# Side-chain changes in a minibinder against ribosome-binding factor A

The starting design was a three-helix, 71-residue minibinder, modelled with its first helix lying against ribosome-binding factor A from Fibrobacterota. All structures and binding changes described here were predicted by computation, not observed.

Target sequence: MPSEHFHIERLRELLQREIGLVISQELRDPRIPPVVTITRVKLAQDTRNATVFVSIYGDDQVKNDAIAALNKAASFIQCTVAGRITVKHFPHLYFKLDNSLEHSQHINELLKEIQDDLE

Starting binder sequence: SAQLEENIVILAMLLIQIENAYRISPYSPAIQRFAIDQARRQVRKMGNKDLERVLEKHVRRIAREGREALQ

Co-folded model of the target and the binder:
């Protein structure tokens, strides 16, 4: 295997974990809500670019503002995570919303289930 | 009650995070465990034992469904 100290699946896992930590612990932009879920990381074939898909609950304005803030912080996030992991090339990061409409319907179902469980 | 309503929304978001970890990374226990541990930390901060109980009920459901999807 040509990249023995690097495995795409392992890099994807490390990115998801470490980026999640930086977002939760290191960012202070008020447009970033308390909970931001990374749902997947898509690495470019050459591993030089990564798209980080996030789920955010709120209206379109909340979601768009959070994405703008995350992308504005992308270089900071990249530099901070690059100091924590060993890779040949740390990918440039792009943040995008998870576009699944199922999440909107599903969250309403979960809200009802949680409320029912509390009764 | 406004705080409880917000906490219910946050709990639902945390459950979606856990579900997504299982759906997107079905063979990565590290990502699945990260999502569960993050949810436990956030719900523990809420100071509501009933919400902790509800979280754990749904974590067990999600883990069971995740195992079944691999069969």
């Amino acid at each position: 295997m040509p990249s023995e100290h690097f495995h795409i699946e392992r890099l994807r896992e490390l990115l998801q974990r470490e980026i999640g930590l930086v977002i939760s612990q290191e960012l202070r932009d008020p447009r970033i809500p308390p909970v931001v879920t990374i749902t997947r990381v898509k690495l470019a074939q050459d591993t030089r670019n990564a798209t980080v898909f996030v789920s955010i609950y709120g209206d379109d304005q909340v979601k768009n503002d959070a994405i703008a803030a995350l992308n504005k912080a992308a270089s900071f996030i990249q530099c901070t995570v690059a100091g924590r992991i060993t890779v040949k090339h740390f990918p440039h990061l792009y943040f995008k919303l998870d576009n699944s409409l199922e999440h909107s319907q599903h969250i309403n179902e979960l809200l009802k289930e949680i409320q029912d469980d509390l009764e | 009650s406004a705080q409880l309503e917000e906490n219910i929304v946050i709990l639902a978001m945390l459950l979606i995070q856990i579900e997504n970890a299982y759906r997107i990374s079905p063979y990565s226990p590290a990502i699945q465990r990260f999502a569960i541990d993050q949810a436990r930390r956030q719900v523990r901060k809420m100071g509501n034992k009933d919400l902790e109980r509800v979280l754990e009920k749904h974590v067990r459901r999600i883990a069971r469904e995740g195992r079944e999807a691999l069969q």

On binder helix 1, I8, L11, A12, L15 and I16 met a hydrophobic helical face formed by target I107, L110, L111, I114 and L118, while binder Q17 hydrogen-bonded to target strand residue T37. Helix 2 rested against target E13, R17 and L21, and helix 3 against target E113, I114, D117 and L118. Each variant was made from the running best, initially this design.

## The flanking helices and the face of helix 1

The I31R change replaced a helix 2 isoleucine that lay against target E13. Against the target, the I31R variant was predicted to perform on par with the running best and was not kept. The arginine formed a salt bridge with target E18 but also lay against the positively charged target R17, so attraction and repulsion may have cancelled.

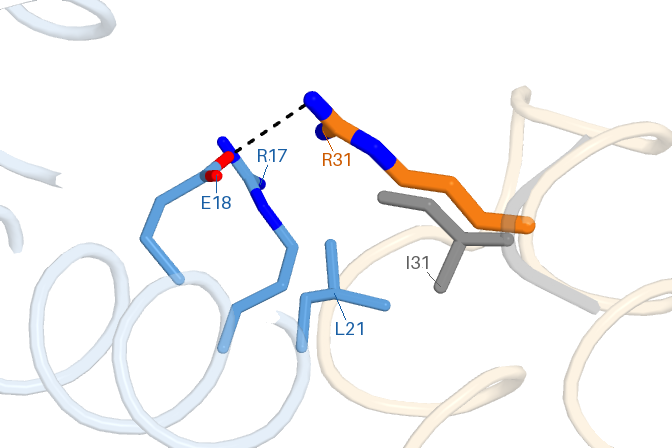
I31R near target R17, E18 and L21, with the old binder laid onto the new pose (old side chain gray, new orange, target residues blue). Only one of the repeated predictions is pictured each time, with dashes for its possible hydrogen bonds; the text follows the consensus of the predictions, so the two can differ.

M13Y and E19L changed a methionine touching target Y57 and a glutamate hydrogen-bonded to target H106. In the model, this form performed on a par with the running best. The tyrosine reached target I107 as well as Y57, and the leucine met H106 without a hydrogen bond. Either both changes were tolerated or their effects offset each other.

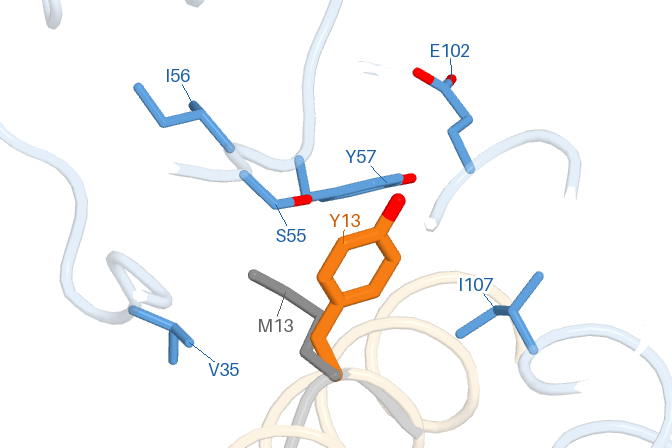
M13Y with target residues including V35, Y57 and I107.

V9S and L11M altered a valine contacting target Y57 and L111 and a leucine contacting target I114. Carrying both, the design was predicted to bind no differently from the running best. The serine only grazed the valine's partners, but the methionine retained I114 and binder M13 gained target E102, which may have compensated.

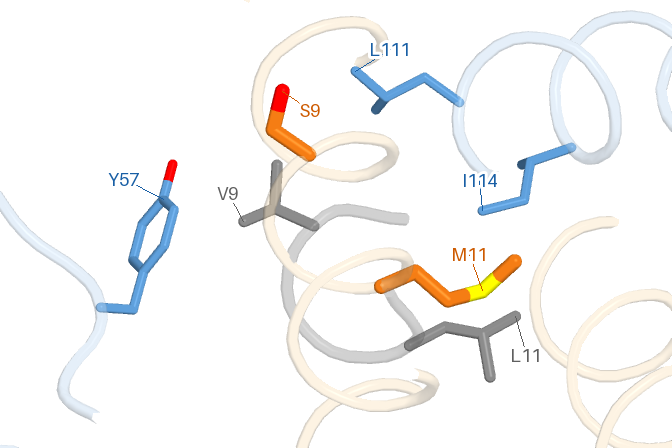
V9S and L11M beside target Y57, L111 and I114.

S25A changed a loop serine with no lasting target contact, and L51F a helix 3 leucine resting on target L118. Against the target, this variant was predicted to perform better than the running best, and both changes were carried forward. The phenylalanine stayed on L118, while binder I10 and N20 gained target P34 and L101, respectively. The alanine made no stable contact, so fuller coverage of L118 by the ring was a plausible cause, although neither change was tested alone.

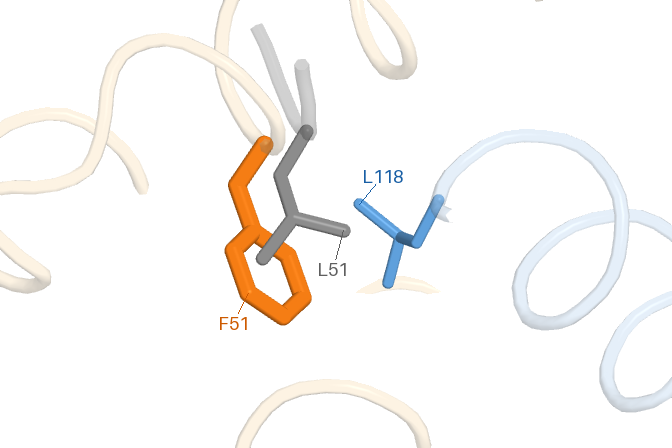
L51F beside target L118.

I10W and V54Y enlarged an isoleucine touching target P34 and a valine touching target I114, D117 and L118. The computed performance of this form was far worse than that of the running best. The tryptophan spread over target P33, P34, V35 and Y57, but both the tyrosine and binder I8 lost L118. The added bulk may have kept the helices from seating closely.

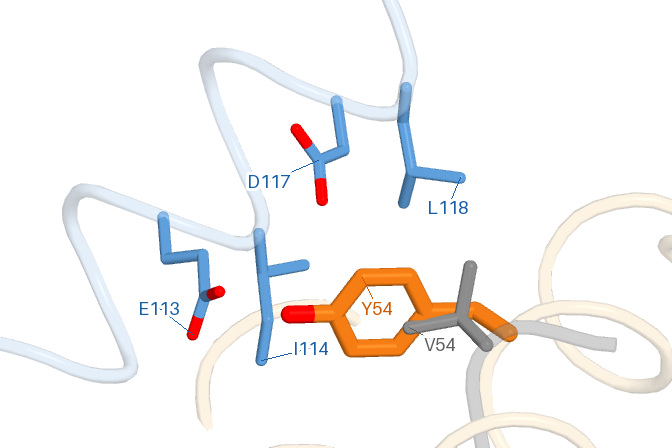
V54Y with target E113, I114, D117 and L118.

E6K reversed the charge of a helix 1 residue that only brushed target P34. Carrying E6K, the design was expected to be a weaker binder than the running best. The lysine found no lasting partner, and binder N20 lost target L101. These contacts did not readily explain the decline; longer-range electrostatics may have contributed.

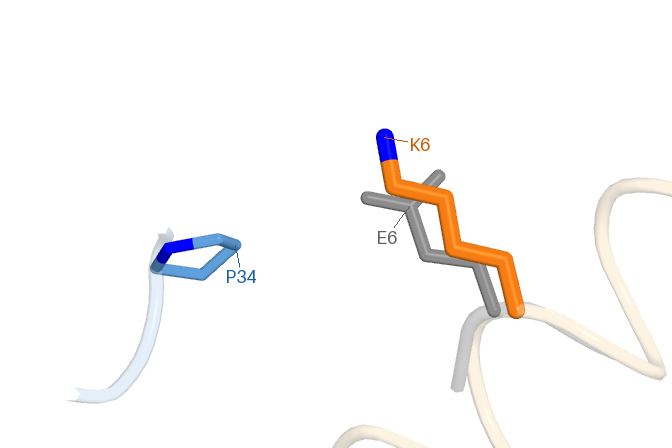
E6K near target P34.

## The target's hydrophobic helical face and strand edge

I8A shortened an isoleucine nestled against target I114, Q115 and L118, and Q38F replaced a helix 2 glutamine hydrogen-bonded to target S24. Against the target, this variant was predicted to perform far worse than the running best. The alanine scarcely reached target L111 and I114, and the phenylalanine only skimmed target P34. Lost hydrophobic packing, the lost hydrogen bond or both could have been responsible.

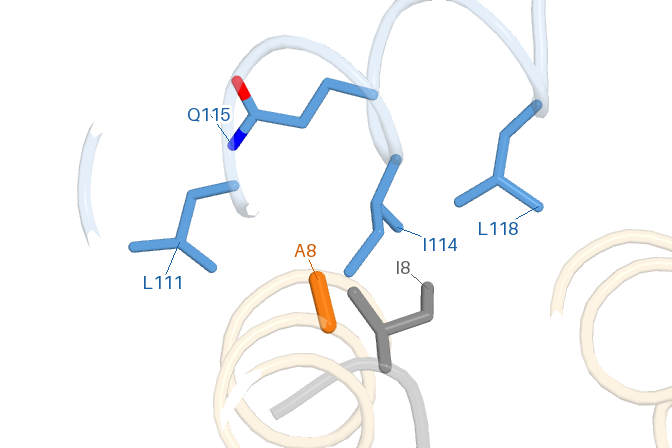
I8A with target L111, I114, Q115 and L118.

L15V trimmed a helix 1 leucine that contacted target L110 and I114. In the model, the L15V form performed better than the running best and replaced it. The valine retained only L110. Binder K57 gained a salt bridge with target E113, although binder V54 loosened from target D117 and L118. The smaller side chain may have let the helices settle more favorably against this face.

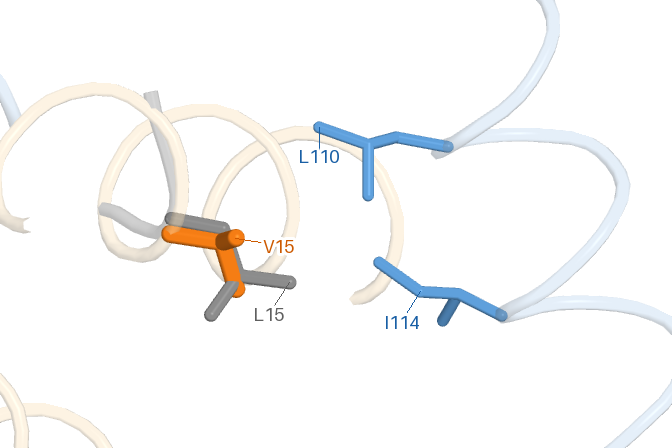
L15V beside target L110 and I114.

I8K put a charge in place of the isoleucine against target I114, Q115 and L118, while I24L changed a helix 1 residue lightly touching target Q16, I38 and T39. Carrying both, the design was predicted to bind far more weakly than the running best. The lysine kept the same neighbors, the leucine met target Q16 and R40, and binder Q42 lost its hydrogen bond to the backbone of target P34. Placing a charge among nonpolar residues was probably costly, but this pair could not apportion the loss.

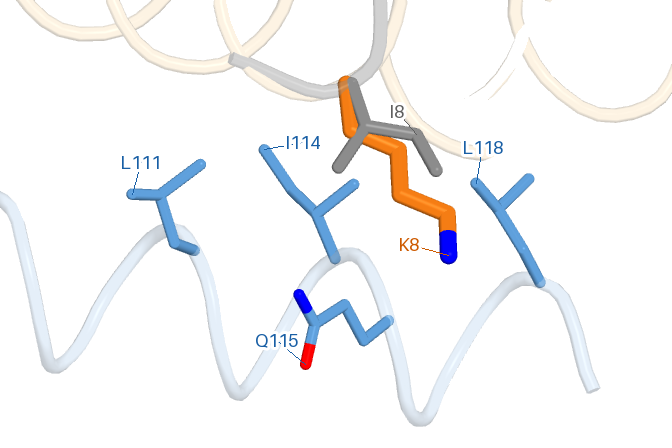
I8K with target L111, I114, Q115 and L118.

Q17N shortened a glutamine that now hydrogen-bonded to the backbone of target V36 and lay against T37; R33Q changed a helix 2 arginine with no persistent target contact. Against the target, this variant was computed to perform far worse than the running best. Binder residue 33 remained unengaged, the asparagine made only glancing contacts, and binder N20 lost its hydrogen bond to the backbone of target I38. Weaker anchoring along the strand was a likely cause.

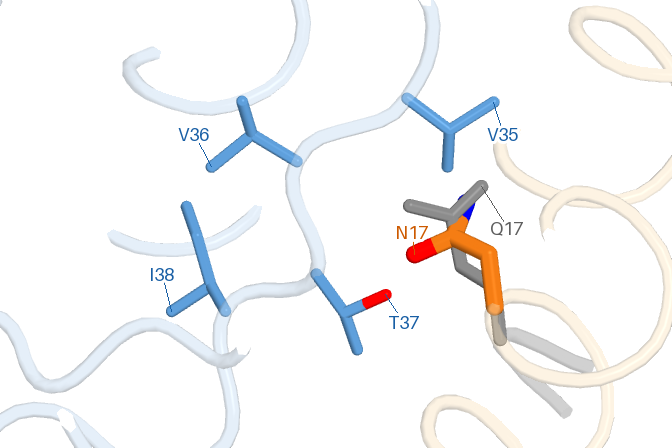
Q17N beside target V35, V36, T37 and I38.

Q17N was then made alone, changing only the glutamine that engaged target V36 and T37. The Q17N form was predicted to perform far worse than the running best. The asparagine touched T37, but the hydrogen bonds to the target backbone at V36 and I38 were both lost. This change therefore sufficed without R33Q, probably because an amide on a chain one methylene shorter could not reach V36.

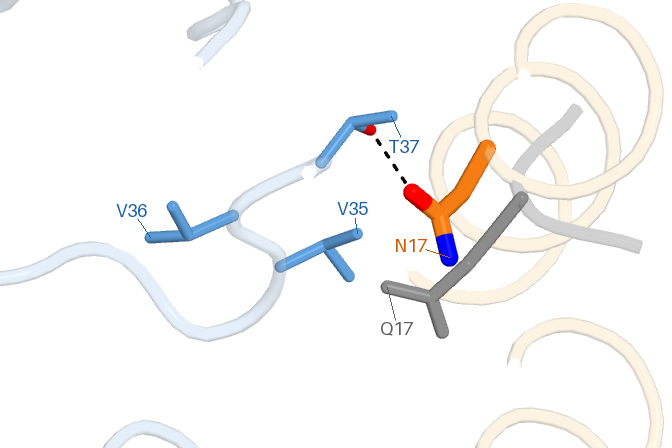
Q17N beside target V35, V36 and T37.

I8K and Q17N together altered the isoleucine on target I114, Q115 and L118 and the glutamine bonded to target V36. Carrying this pair, the design was expected to be a far weaker binder than the running best. The lysine gained a hydrogen bond to Q115, which apparently could not offset the missing V36 bond and a charge beside hydrophobic residues.

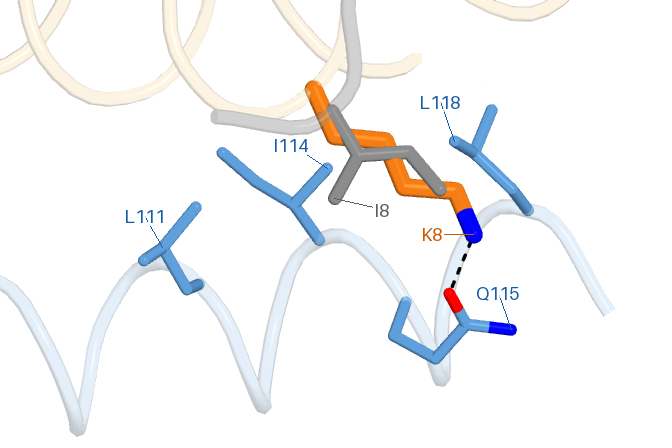
I8K near target L111, I114, Q115 and L118.

Q17N, at the contact with target V36 and T37, was next combined with F51L, which returned the phenylalanine on target L118 to leucine. Against the target, this variant was predicted to perform far worse than the running best. The leucine still met L118, and the V36 bond was again absent. Because Q17N alone had caused a large decline, the result said little about binder position 51.

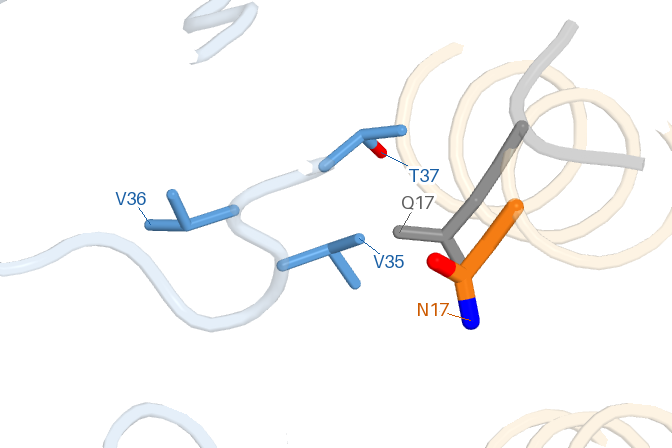
Q17N with target V35, V36 and T37.

Q17N and I24L changed the same glutamine and the isoleucine that skimmed target Q16, I38 and T39. In the model, this form performed worse than the running best. The asparagine lacked the V36 bond, but the leucine met target Q16 and R40, and binder M13 gained a backbone hydrogen bond to target T37. These additions may explain why the decline was milder than with Q17N alone.

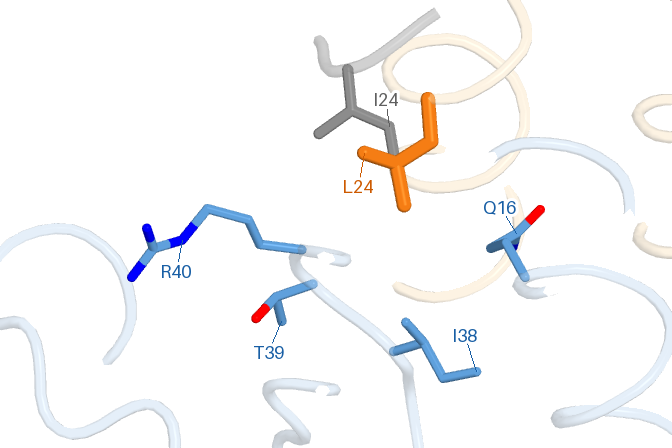
I24L with target Q16, I38, T39 and R40.

## The polar rim and adjoining nonpolar contacts

K57R replaced a helix 3 lysine that formed salt bridges with target E113 and D117. Carrying K57R, the design was predicted to bind about as well as the running best, and the lysine was retained. The arginine bridged only D117, while binder Q17 gained a hydrogen bond to target T37. Either positive side chain appeared to suit this acidic patch.

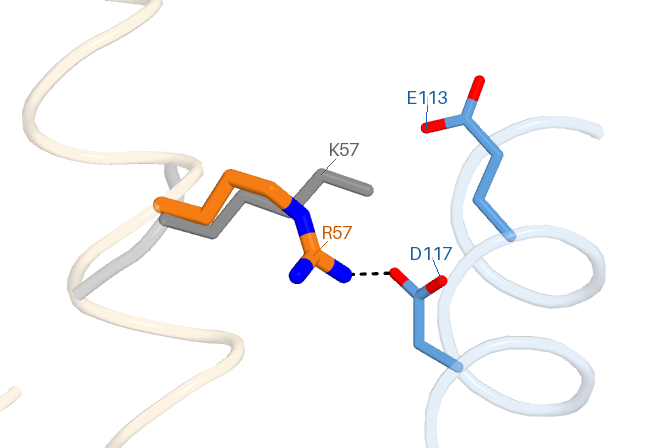
K57R beside target E113 and D117.

A12I enlarged an alanine facing target L111, and Q38T shortened the glutamine bonded to target S24. Against the target, this variant was computed to perform far worse than the running best. The isoleucine reached target L110 as well as L111, but binder I8 lost target I114 and Q115, and the threonine had no stable partner. Crowding at binder position 12, loss of the S24 bond or both may have been the cause.

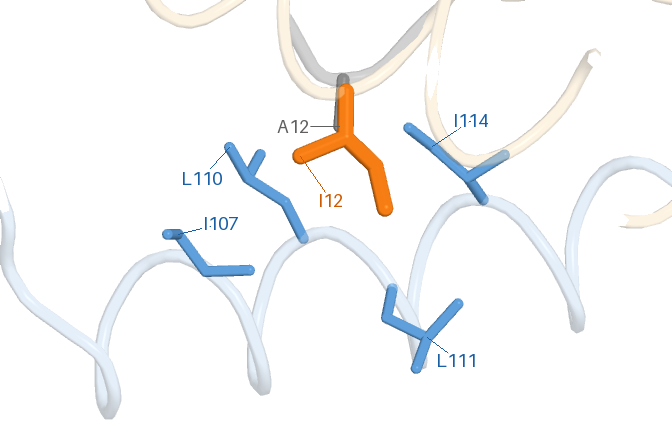
A12I with target I107, L110, L111 and I114.

I8K was made alone, at the isoleucine contacting target I114, Q115 and L118. The I8K form was predicted to perform far worse than the running best. Of those partners, the lysine kept only L118. Earlier lysine variants had fared poorly even with all of them retained, suggesting that this site required a nonpolar side chain as well as contact.

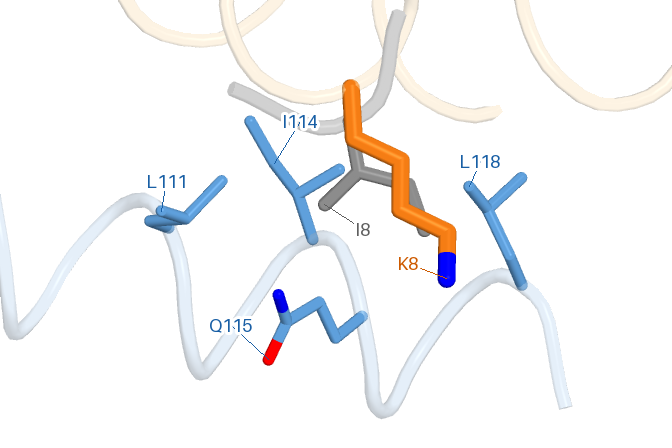
I8K beside target L111, I114, Q115 and L118.

I31L and V54A changed residues now in only marginal contact, the isoleucine with target E13 and the valine with target I114, D117 and L118. Carrying both, the design was expected to bind more weakly than the running best. The leucine lay against target E13 and R17, the alanine merely brushed D117, and binder N20 and Q42 lost contacts with target T37 and P34, respectively. A shift in seating may have outweighed the new packing, though neither change was isolated.

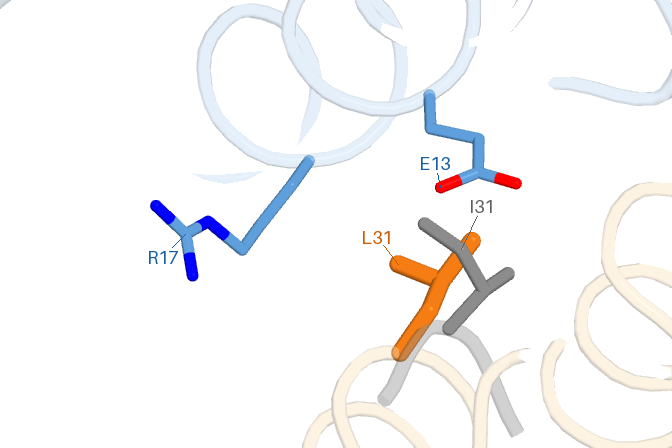
I31L beside target E13 and R17.

I24L alone altered the branching of the side chain that grazed target Q16, I38 and T39. Against the target, the I24L variant was predicted to perform far worse than the running best. The leucine settled on T39, while binder N20 lost both its contact with target T37 and its hydrogen bond to the I38 backbone. Leucine may have disturbed the fit along the strand, although the contacts did not clearly explain why it cost less when paired with Q17N.

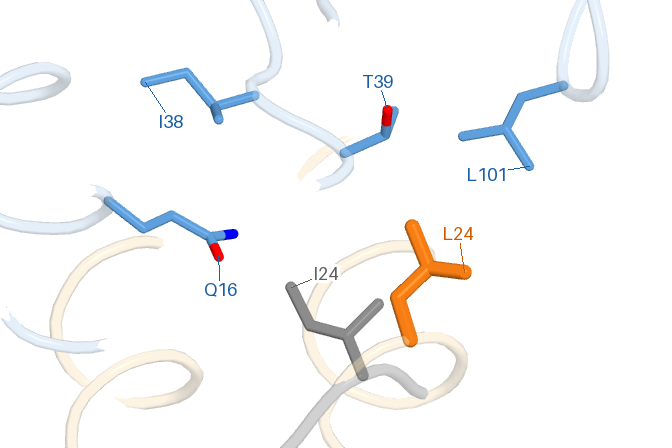
I24L with target Q16, I38, T39 and L101.

## The interface as a whole

The best design overall carried L15V, S25A and L51F and was predicted to bind far better than the starting design, with a confidently modelled interface.

Final binder sequence: SAQLEENIVILAMLVIQIENAYRIAPYSPAIQRFAIDQARRQVRKMGNKDFERVLEKHVRRIAREGREALQ

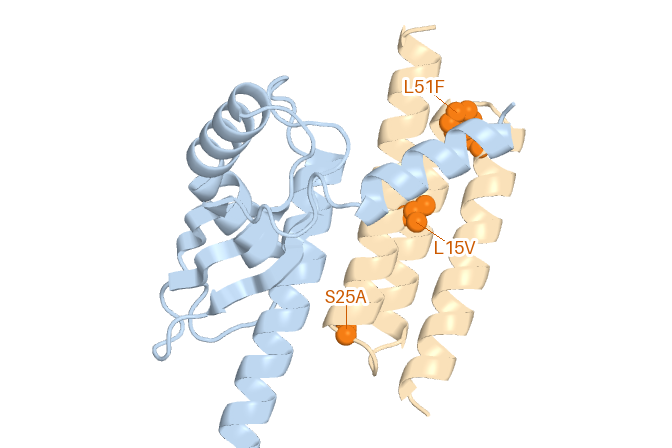
The final complex, with the target pale blue, the binder pale orange and side chains that differ from the start as orange spheres.

Against the target's helical face from I107 to L118, the predictions favored nonpolar binder residues of the appropriate size: isoleucine at position 8, valine rather than leucine at 15 and, on evidence from paired changes only, alanine at 12 and phenylalanine at 51. Along the target strand, they favored a glutamine at binder position 17, long enough to reach the backbone of target V36, and an isoleucine at 24, with binder N20 bonded to the backbone of target I38. At the rim, they favored glutamate over lysine at binder position 6, accepted lysine or arginine at 57 and, less certainly, preferred glutamine at 38 opposite target S24.

The clearest changes to avoid were lysine at binder position 8, asparagine at 17 and leucine at 24, each sufficient for a large predicted loss. Large aromatics at 10 and 54 together were also disfavored. Overall, the predictions favored a snug hydrophobic fit and intact hydrogen bonds to the target backbone over simply adding contacts.